# Mutating a minibinder against an Azospirillum ribbon-helix-helix protein

The target was a ribbon-helix-helix domain-containing protein from an unclassified Azospirillum.

Target sequence: MKTNKIAIVFTLCETPMTVELEEEFWDGLQDVAACQNTDLATLVERLNCRRGAESLTSALRMFAISYYRSAAKAQESGAVLLRAN

Starting minibinder sequence: SEEEEEEETEEERKARYAEVDEIASRALKNLGVNPAEIERILEEAFKEVDKDSSDDEIEAIVFKVQLKFLRKKTGMSPREAMLALFKAAAAN

All structures were computed rather than measured, so every effect on binding should be read as a prediction.

## Glu59Trp + Arg79Glu

Glu59Trp + Arg79Glu ranked worse than the starting design, which remained the current lead. Binder helix 3 traded an acid for a bulky aromatic ring, while a positive charge in helix 4 turned negative. Neither design could be placed reliably on the target, so contacts offered no explanation.

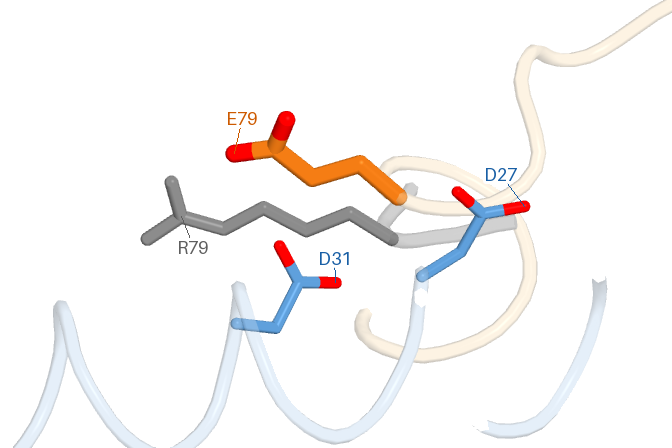
Binder Arg79Glu with target Asp27 and Asp31, the old binder laid onto the new pose, showing the old side chain in gray, the new one in orange and target residues in blue. These views use one predicted model apiece and draw its polar contacts as dashes; the text goes by what most predictions agree on, which may be fewer bonds.

## Arg79Glu + Lys87Phe

The pair Arg79Glu + Lys87Phe was predicted to diminish binding and was dropped. It took two positive charges from binder helix 4 and added an acid and a hydrophobic ring. The binding geometry stayed uncertain, although the recurrence of Arg79Glu cast some suspicion on that charge reversal.

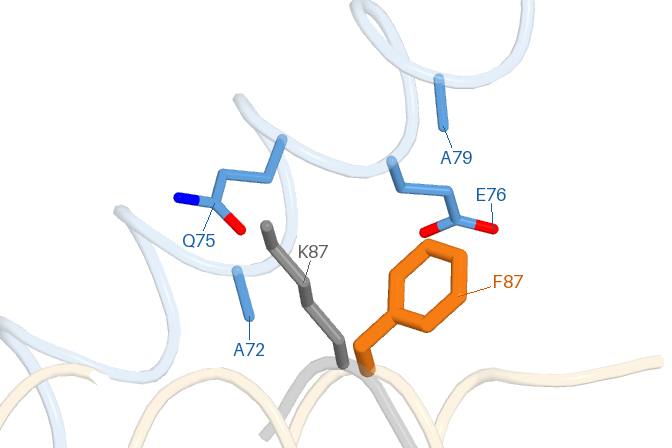
Binder Lys87Phe with target Ala72, Gln75, Glu76 and Ala79.

## Lys68Arg + Lys87Arg

With Lys68Arg + Lys87Arg, the candidate ranked about level with the current lead and was not adopted. Both mutations preserved positive charge. Binder Arg68, in helix 3, formed a salt bridge with target Glu24, while Arg87, in helix 4, only grazed target Ala72 and Gln75. The original lysines had no dependable contacts for comparison, but a modeled salt bridge evidently did not guarantee a better rank.

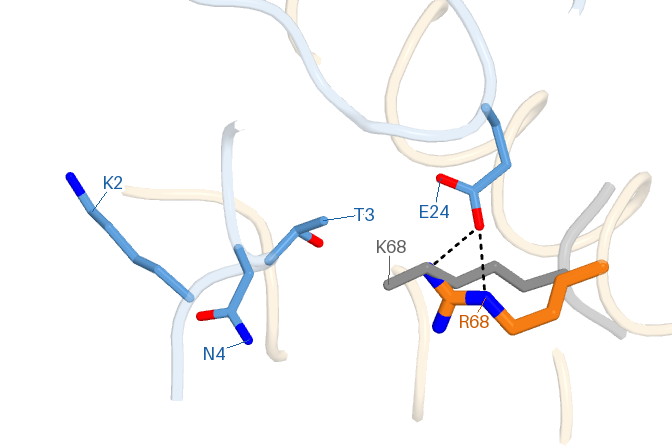
Binder Lys68Arg with target Lys2, Thr3, Asn4 and Glu24.

## Met82Thr + Leu83Val

Met82Thr + Leu83Val came out behind in the prediction and was discarded. Two hydrophobic neighbors in binder helix 4 became shorter, beta-branched residues. Such side chains offer less packing surface and generally suit helices less well, a possible cause that could not be checked without a trustworthy pose.

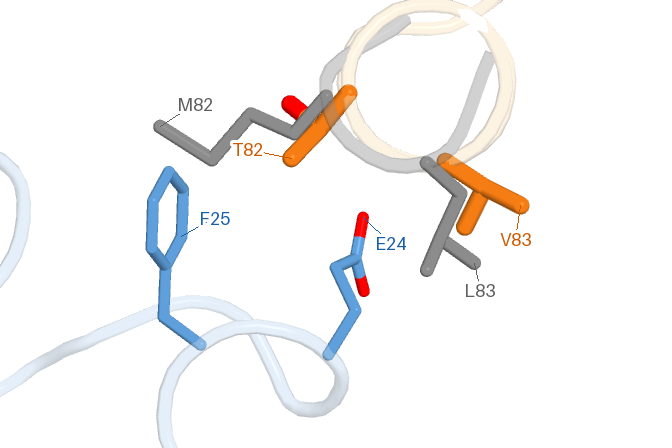
Binder Met82Thr + Leu83Val with target Glu24 and Phe25, the old binder laid onto the new pose.

## Glu44Asp + Arg71Glu

The combination Glu44Asp + Arg71Glu was expected to reduce affinity, so the current lead stood. It shortened an acid in binder helix 2 and reversed a positive charge in helix 3. The added negative charge may have suited the target poorly, but the model settled on no clear arrangement of the chains.

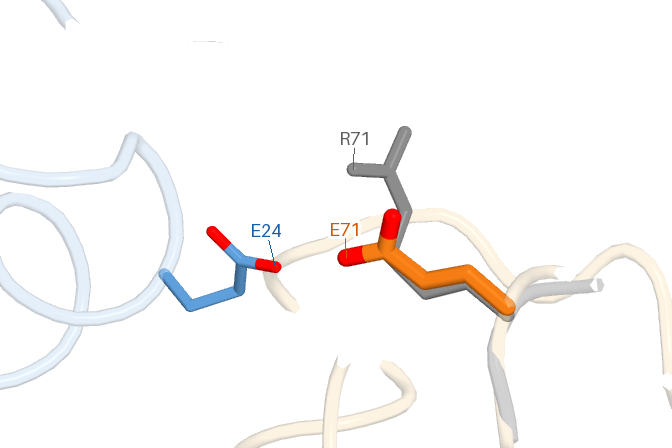
Binder Arg71Glu with target Glu24, the old binder laid onto the new pose.

## Asp56Glu + Ala90Ser

Asp56Glu + Ala90Ser left predicted binding essentially unchanged and was not kept. These were mild substitutions, lengthening an acid in binder helix 3 and adding a hydroxyl in helix 4. The binder's position on the target remained unresolved.

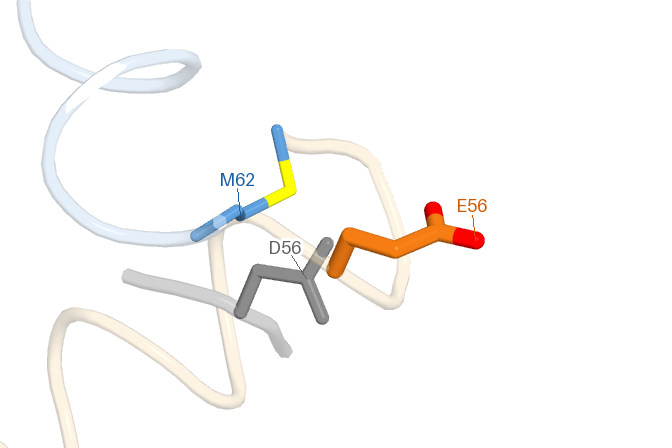
Binder Asp56Glu with target Met62.

## Leu67Met + Arg79Ile

The candidate carrying Leu67Met + Arg79Ile ranked worse and was set aside. Binder helix 3 received a more flexible hydrophobic side chain, and helix 4 lost its arginine without gaining an acid. No contacts could be trusted, but the result suggested that losing binder Arg79 might itself be costly.

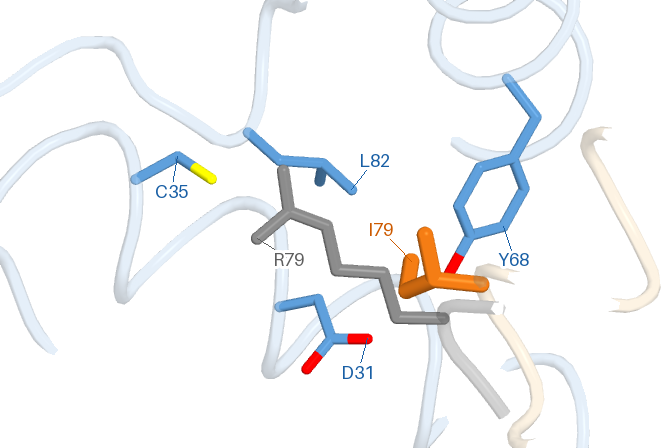
Binder Arg79Ile with target Asp31, Cys35, Tyr68 and Leu82.

## Arg79Leu + Ala91Arg

Together, Arg79Leu + Ala91Arg were predicted to diminish binding, and neither was retained. Leucine suits helices well, and the new arginine in the binder's terminal loop preserved net charge. This hinted that the location of the charge mattered, though the placement on the target was again doubtful.

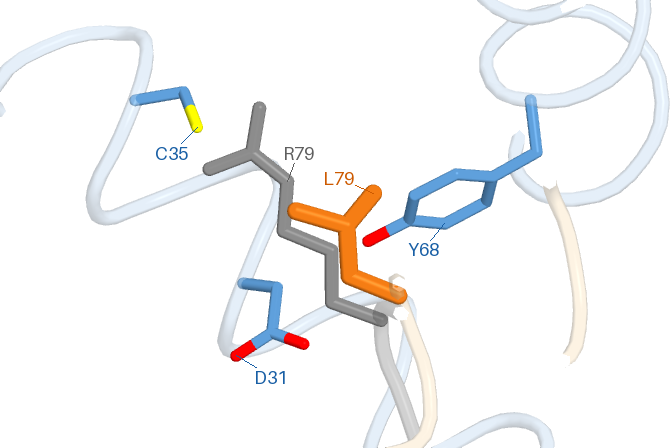
Binder Arg79Leu with target Asp31, Cys35 and Tyr68.

## Glu59Gln + Leu83Phe

Glu59Gln + Leu83Phe came out roughly even with the current lead, which stayed in place. Neutralizing an acid in binder helix 3 and enlarging a hydrophobic residue in helix 4 produced no well-defined complex to interpret.

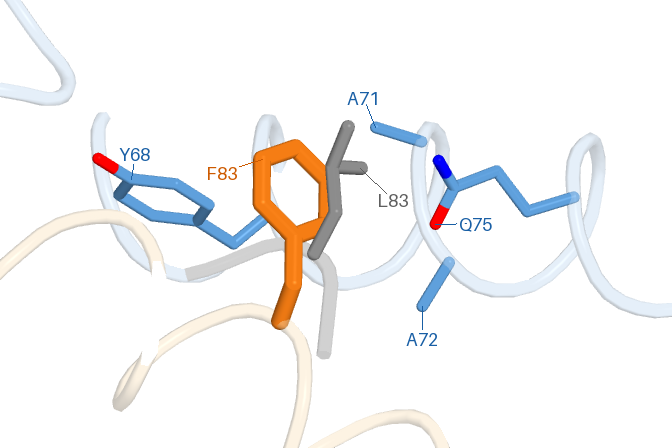
Binder Leu83Phe with target Tyr68, Ala71, Ala72 and Gln75.

## Glu48Ser + Phe63Tyr

After Glu48Ser + Phe63Tyr, expected affinity was about the same, and the pair was passed over. Binder helix 2 exchanged an acid for a small polar residue, and an aromatic ring in helix 3 gained a hydroxyl. Neither could be assigned target partners with confidence.

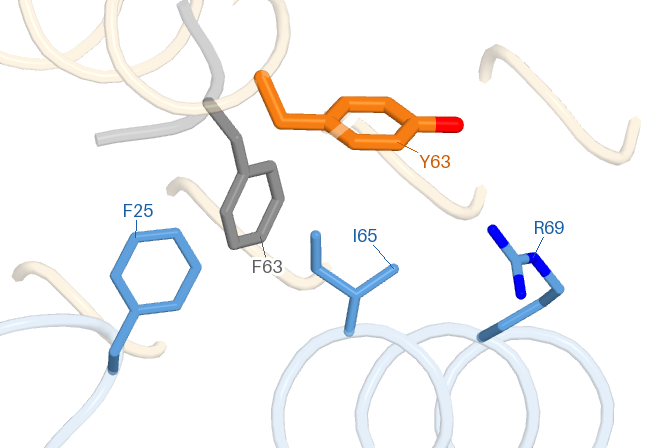
Binder Phe63Tyr with target Phe25, Ile65 and Arg69.

## Asp56Met + Lys68Leu

Asp56Met + Lys68Leu made no clear difference to the ranking, leaving the starting design as the current lead. Two opposite charges in binder helix 3 became hydrophobic side chains, but the extra nonpolar surface did not establish a reliable pose.

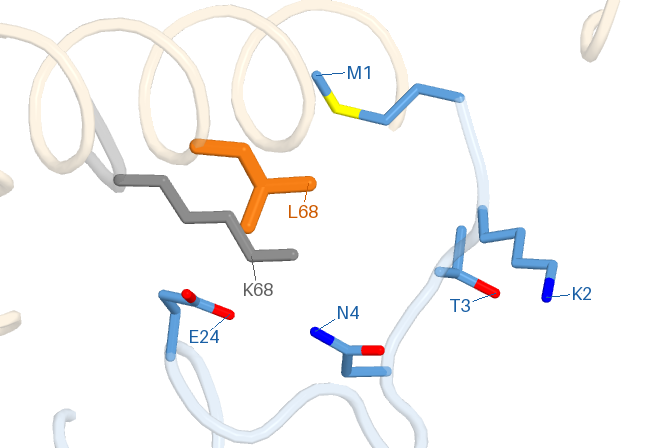
Binder Lys68Leu with target Met1, Lys2, Thr3, Asn4 and Glu24.

## Glu48Arg + Phe86Tyr

Introducing Glu48Arg + Phe86Tyr was expected to reduce affinity, and neither mutation was kept. A negative charge in binder helix 2 became positive, and an aromatic ring in helix 4 acquired a hydroxyl. Burying a hydroxyl without a hydrogen-bond partner can be costly, but with both designs uncertainly placed on the target, contacts could not reveal the cause.

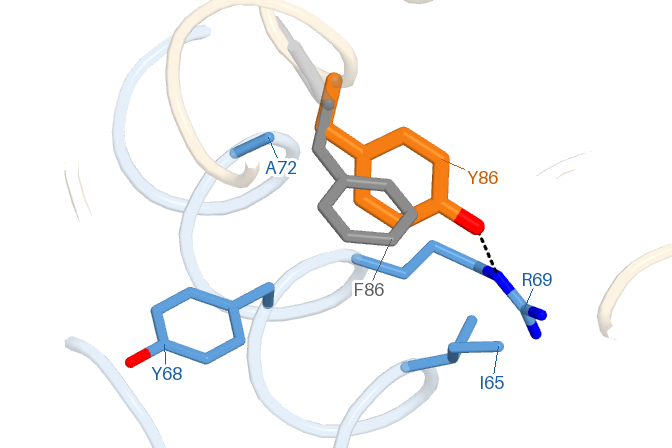
Binder Phe86Tyr with target Ile65, Tyr68, Arg69 and Ala72.

## Lys64Ala + Met82Phe

The pair Lys64Ala + Met82Phe was predicted to boost binding greatly, and this candidate became the current lead. Where the starting design's placement had been uncertain, there was now a defined interface. Binder Ala64, in helix 3, sat against target Thr3 and Glu22. Binder Phe82, in helix 4, nestled against target Phe25, Gly28 and Tyr68.

Replacing a long, charged lysine with alanine may have let helix 3 approach more closely. Phenylalanine plausibly suited its site because target Gly28, having no side chain, left room for a ring near two aromatic residues. Since the mutations arrived together, neither could be credited alone.

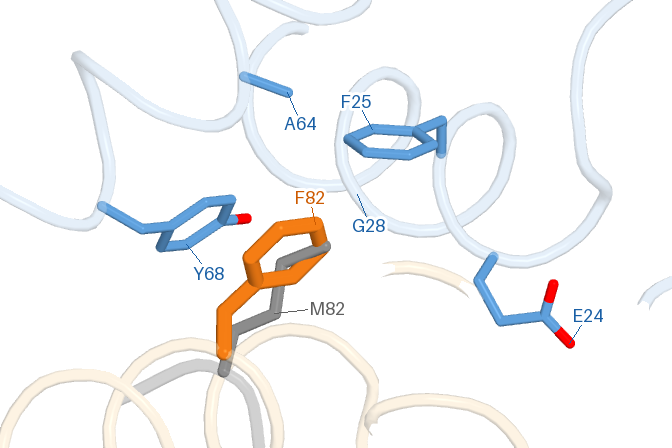
Binder Met82Phe with target Glu24, Phe25, Gly28, Ala64 and Tyr68.

## Phe82Trp + Phe86Arg

Phe82Trp + Phe86Arg, both in binder helix 4, ranked about the same as the current lead and were not carried forward. Trp82 kept the phenylalanine's partners, reached target Ala64 and Ile65, and hydrogen-bonded to the backbone of target Glu24.

Binder Phe86 had rested on target Ile65, Tyr68 and Arg69. Arginine there lost Ile65 and put its positive charge close to that of Arg69. Binder Arg79 also lost contact with target Tyr68. Gains around the tryptophan may have been offset by repulsion and lost packing, although both mutations could simply have been near neutral.

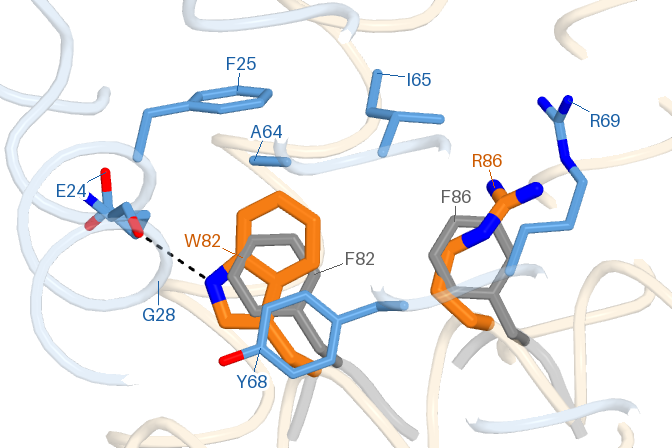
Binder Phe82Trp + Phe86Arg with target Glu24, Phe25, Gly28, Ala64, Ile65, Tyr68 and Arg69.

## Glu59Asp + Phe86Leu

With Glu59Asp + Phe86Leu, the candidate came out ahead in the prediction and took over as the current lead. Binder position 59, in helix 3, had no consistent target contact before or after. In helix 4, Leu86 touched target Ile65, Tyr68 and Arg69 just as phenylalanine had, and binder Phe82 newly reached target Ala64.

A smaller, uncharged side chain may have preserved the hydrophobic patch while letting the ring one helical turn away settle closer. An indirect contribution from binder Asp59 could not be excluded.

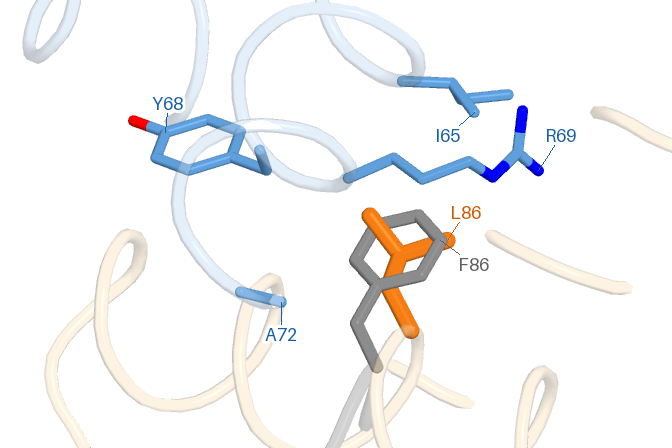
Binder Phe86Leu with target Ile65, Tyr68, Arg69 and Ala72.

## Ile41Val + Phe63Ile

Ile41Val + Phe63Ile was expected to enhance affinity, and both mutations entered the current lead. Binder position 41, in helix 2, made no lasting contact with the target in either form. In helix 3, Phe63 had leaned on target Phe25, whereas Ile63 lay against target Ile65.

Other contacts shifted too. Binder Asp56 gave up a hydrogen bond to target Ser58 and came to rest on target Met62. Binder Arg79 parted from target Tyr68, and binder Phe82 from target Ala64. The smaller aliphatic residue may have let the helices seat better, but this mixture of gains and losses did not clearly explain the result.

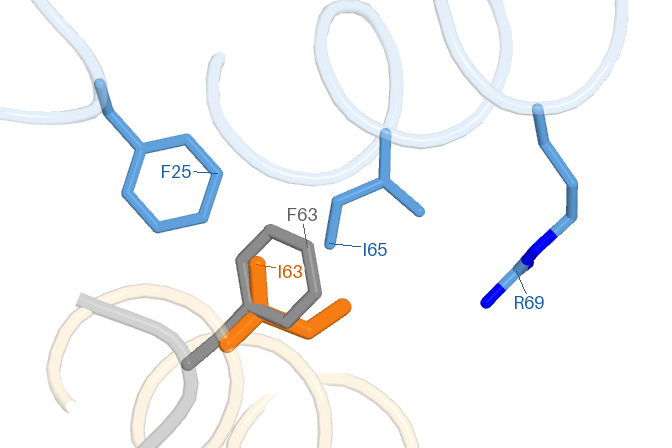
Binder Phe63Ile with target Phe25, Ile65 and Arg69.

## Ala60Asp + Lys68Glu

The combination Ala60Asp + Lys68Glu, in binder helix 3, ranked far worse and was rejected. Ala60 had fitted against target Phe25 and Arg61. Lys68 had lain along target Met1, Lys2 and Glu24, with a hydrogen bond to the backbone of Lys2. After mutation, the binder no longer had a dependable pose.

Aspartate probably pressed a charge against an aromatic ring where a methyl group had fitted. Glutamate could not donate a side-chain hydrogen bond as lysine can, and may have repelled target Glu24. Either change or both could have caused the drop.

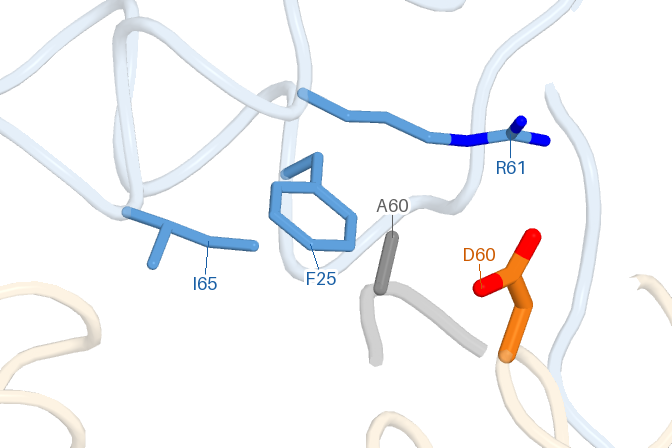
Binder Ala60Asp with target Phe25, Arg61 and Ile65, the variant laid onto the earlier design's pose.

## Leu67Asn + Lys68Met

Leu67Asn + Lys68Met was predicted to diminish binding sharply, so the current lead was retained. In binder helix 3, Leu67 had packed against target Glu24, beside the contacts that Lys68 made with the target's N-terminus. The candidate could not be positioned convincingly.

Asparagine is polar and less favorable in helices, while methionine keeps much of lysine's length but lacks its charged amine. Either loss might have undone this patch. Leucine at binder position 68 had brought no evident cost earlier, but in a design with no defined interface to lose.

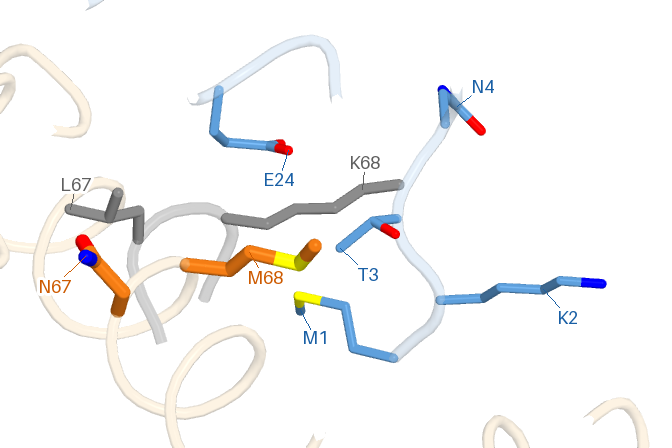
Binder Leu67Asn + Lys68Met with target Met1, Lys2, Thr3, Asn4 and Glu24, the variant laid onto the earlier design's pose.

## Glu5Asn + Asp56Asn

The candidate carrying Glu5Asn + Asp56Asn ranked better and became the current lead. Binder position 5, in a loop, had no regular target partner before or after. Position 56, in helix 3, stayed against target Met62.

A neutral amide may be easier to place beside a nonpolar methionine than a charged carboxylate. However, the unchanged contacts did not establish a cause, and methionine at binder position 56 had shown no benefit when paired with Lys68Leu in the starting design.

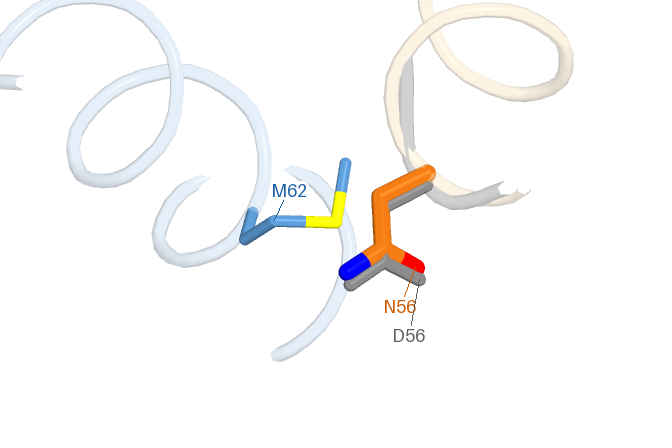
Binder Asp56Asn with target Met62.

## The final design and what the target wants

The best design carried Glu5Asn + Ile41Val + Asp56Asn + Glu59Asp + Phe63Ile + Lys64Ala + Met82Phe + Phe86Leu. It ranked far better than the start, and its interface was predicted with confidence.

Final sequence: SEEENEEETEEERKARYAEVDEIASRALKNLGVNPAEIERVLEEAFKEVDKDSSDNEIDAIVIAVQLKFLRKKTGMSPREAFLALLKAAAAN

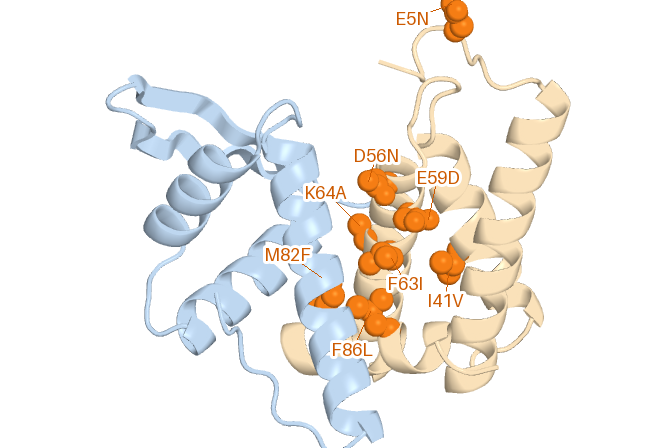
The whole final complex, with the target in pale blue, the binder in pale orange and side chains that differ from the start as orange spheres.

Binder helices 3 and 4 carried most of the interface. Along helix 3, the predictions favored small side chains at positions 60 and 64, both against target Phe25, with aliphatic Ile63 on target Ile65 and neutral Asn56 on target Met62. They also favored keeping binder Leu67 and positively charged Lys68 beside target Glu24. Binder Val65, Lys68 and Phe69, joined by Glu44 from helix 2, gathered around target Met1.

Along helix 4, the predictions favored an aromatic residue at position 82, against target Phe25, Gly28 and Tyr68, with leucines at 83 and 86 extending the packing around that tyrosine. Binder arginines met the target's acids: Arg71 of helix 3 formed a salt bridge with target Asp27, and Arg79 rested on target Asp31.

The predictions argued against replacing binder Arg79, shrinking positions 82 and 83 to beta-branched residues, putting acids at 60, 68 or 71, or giving up Leu67 and Lys68 together. Because every mutation was tested in a pair, these preferences were firmer for the combinations than for any single residue.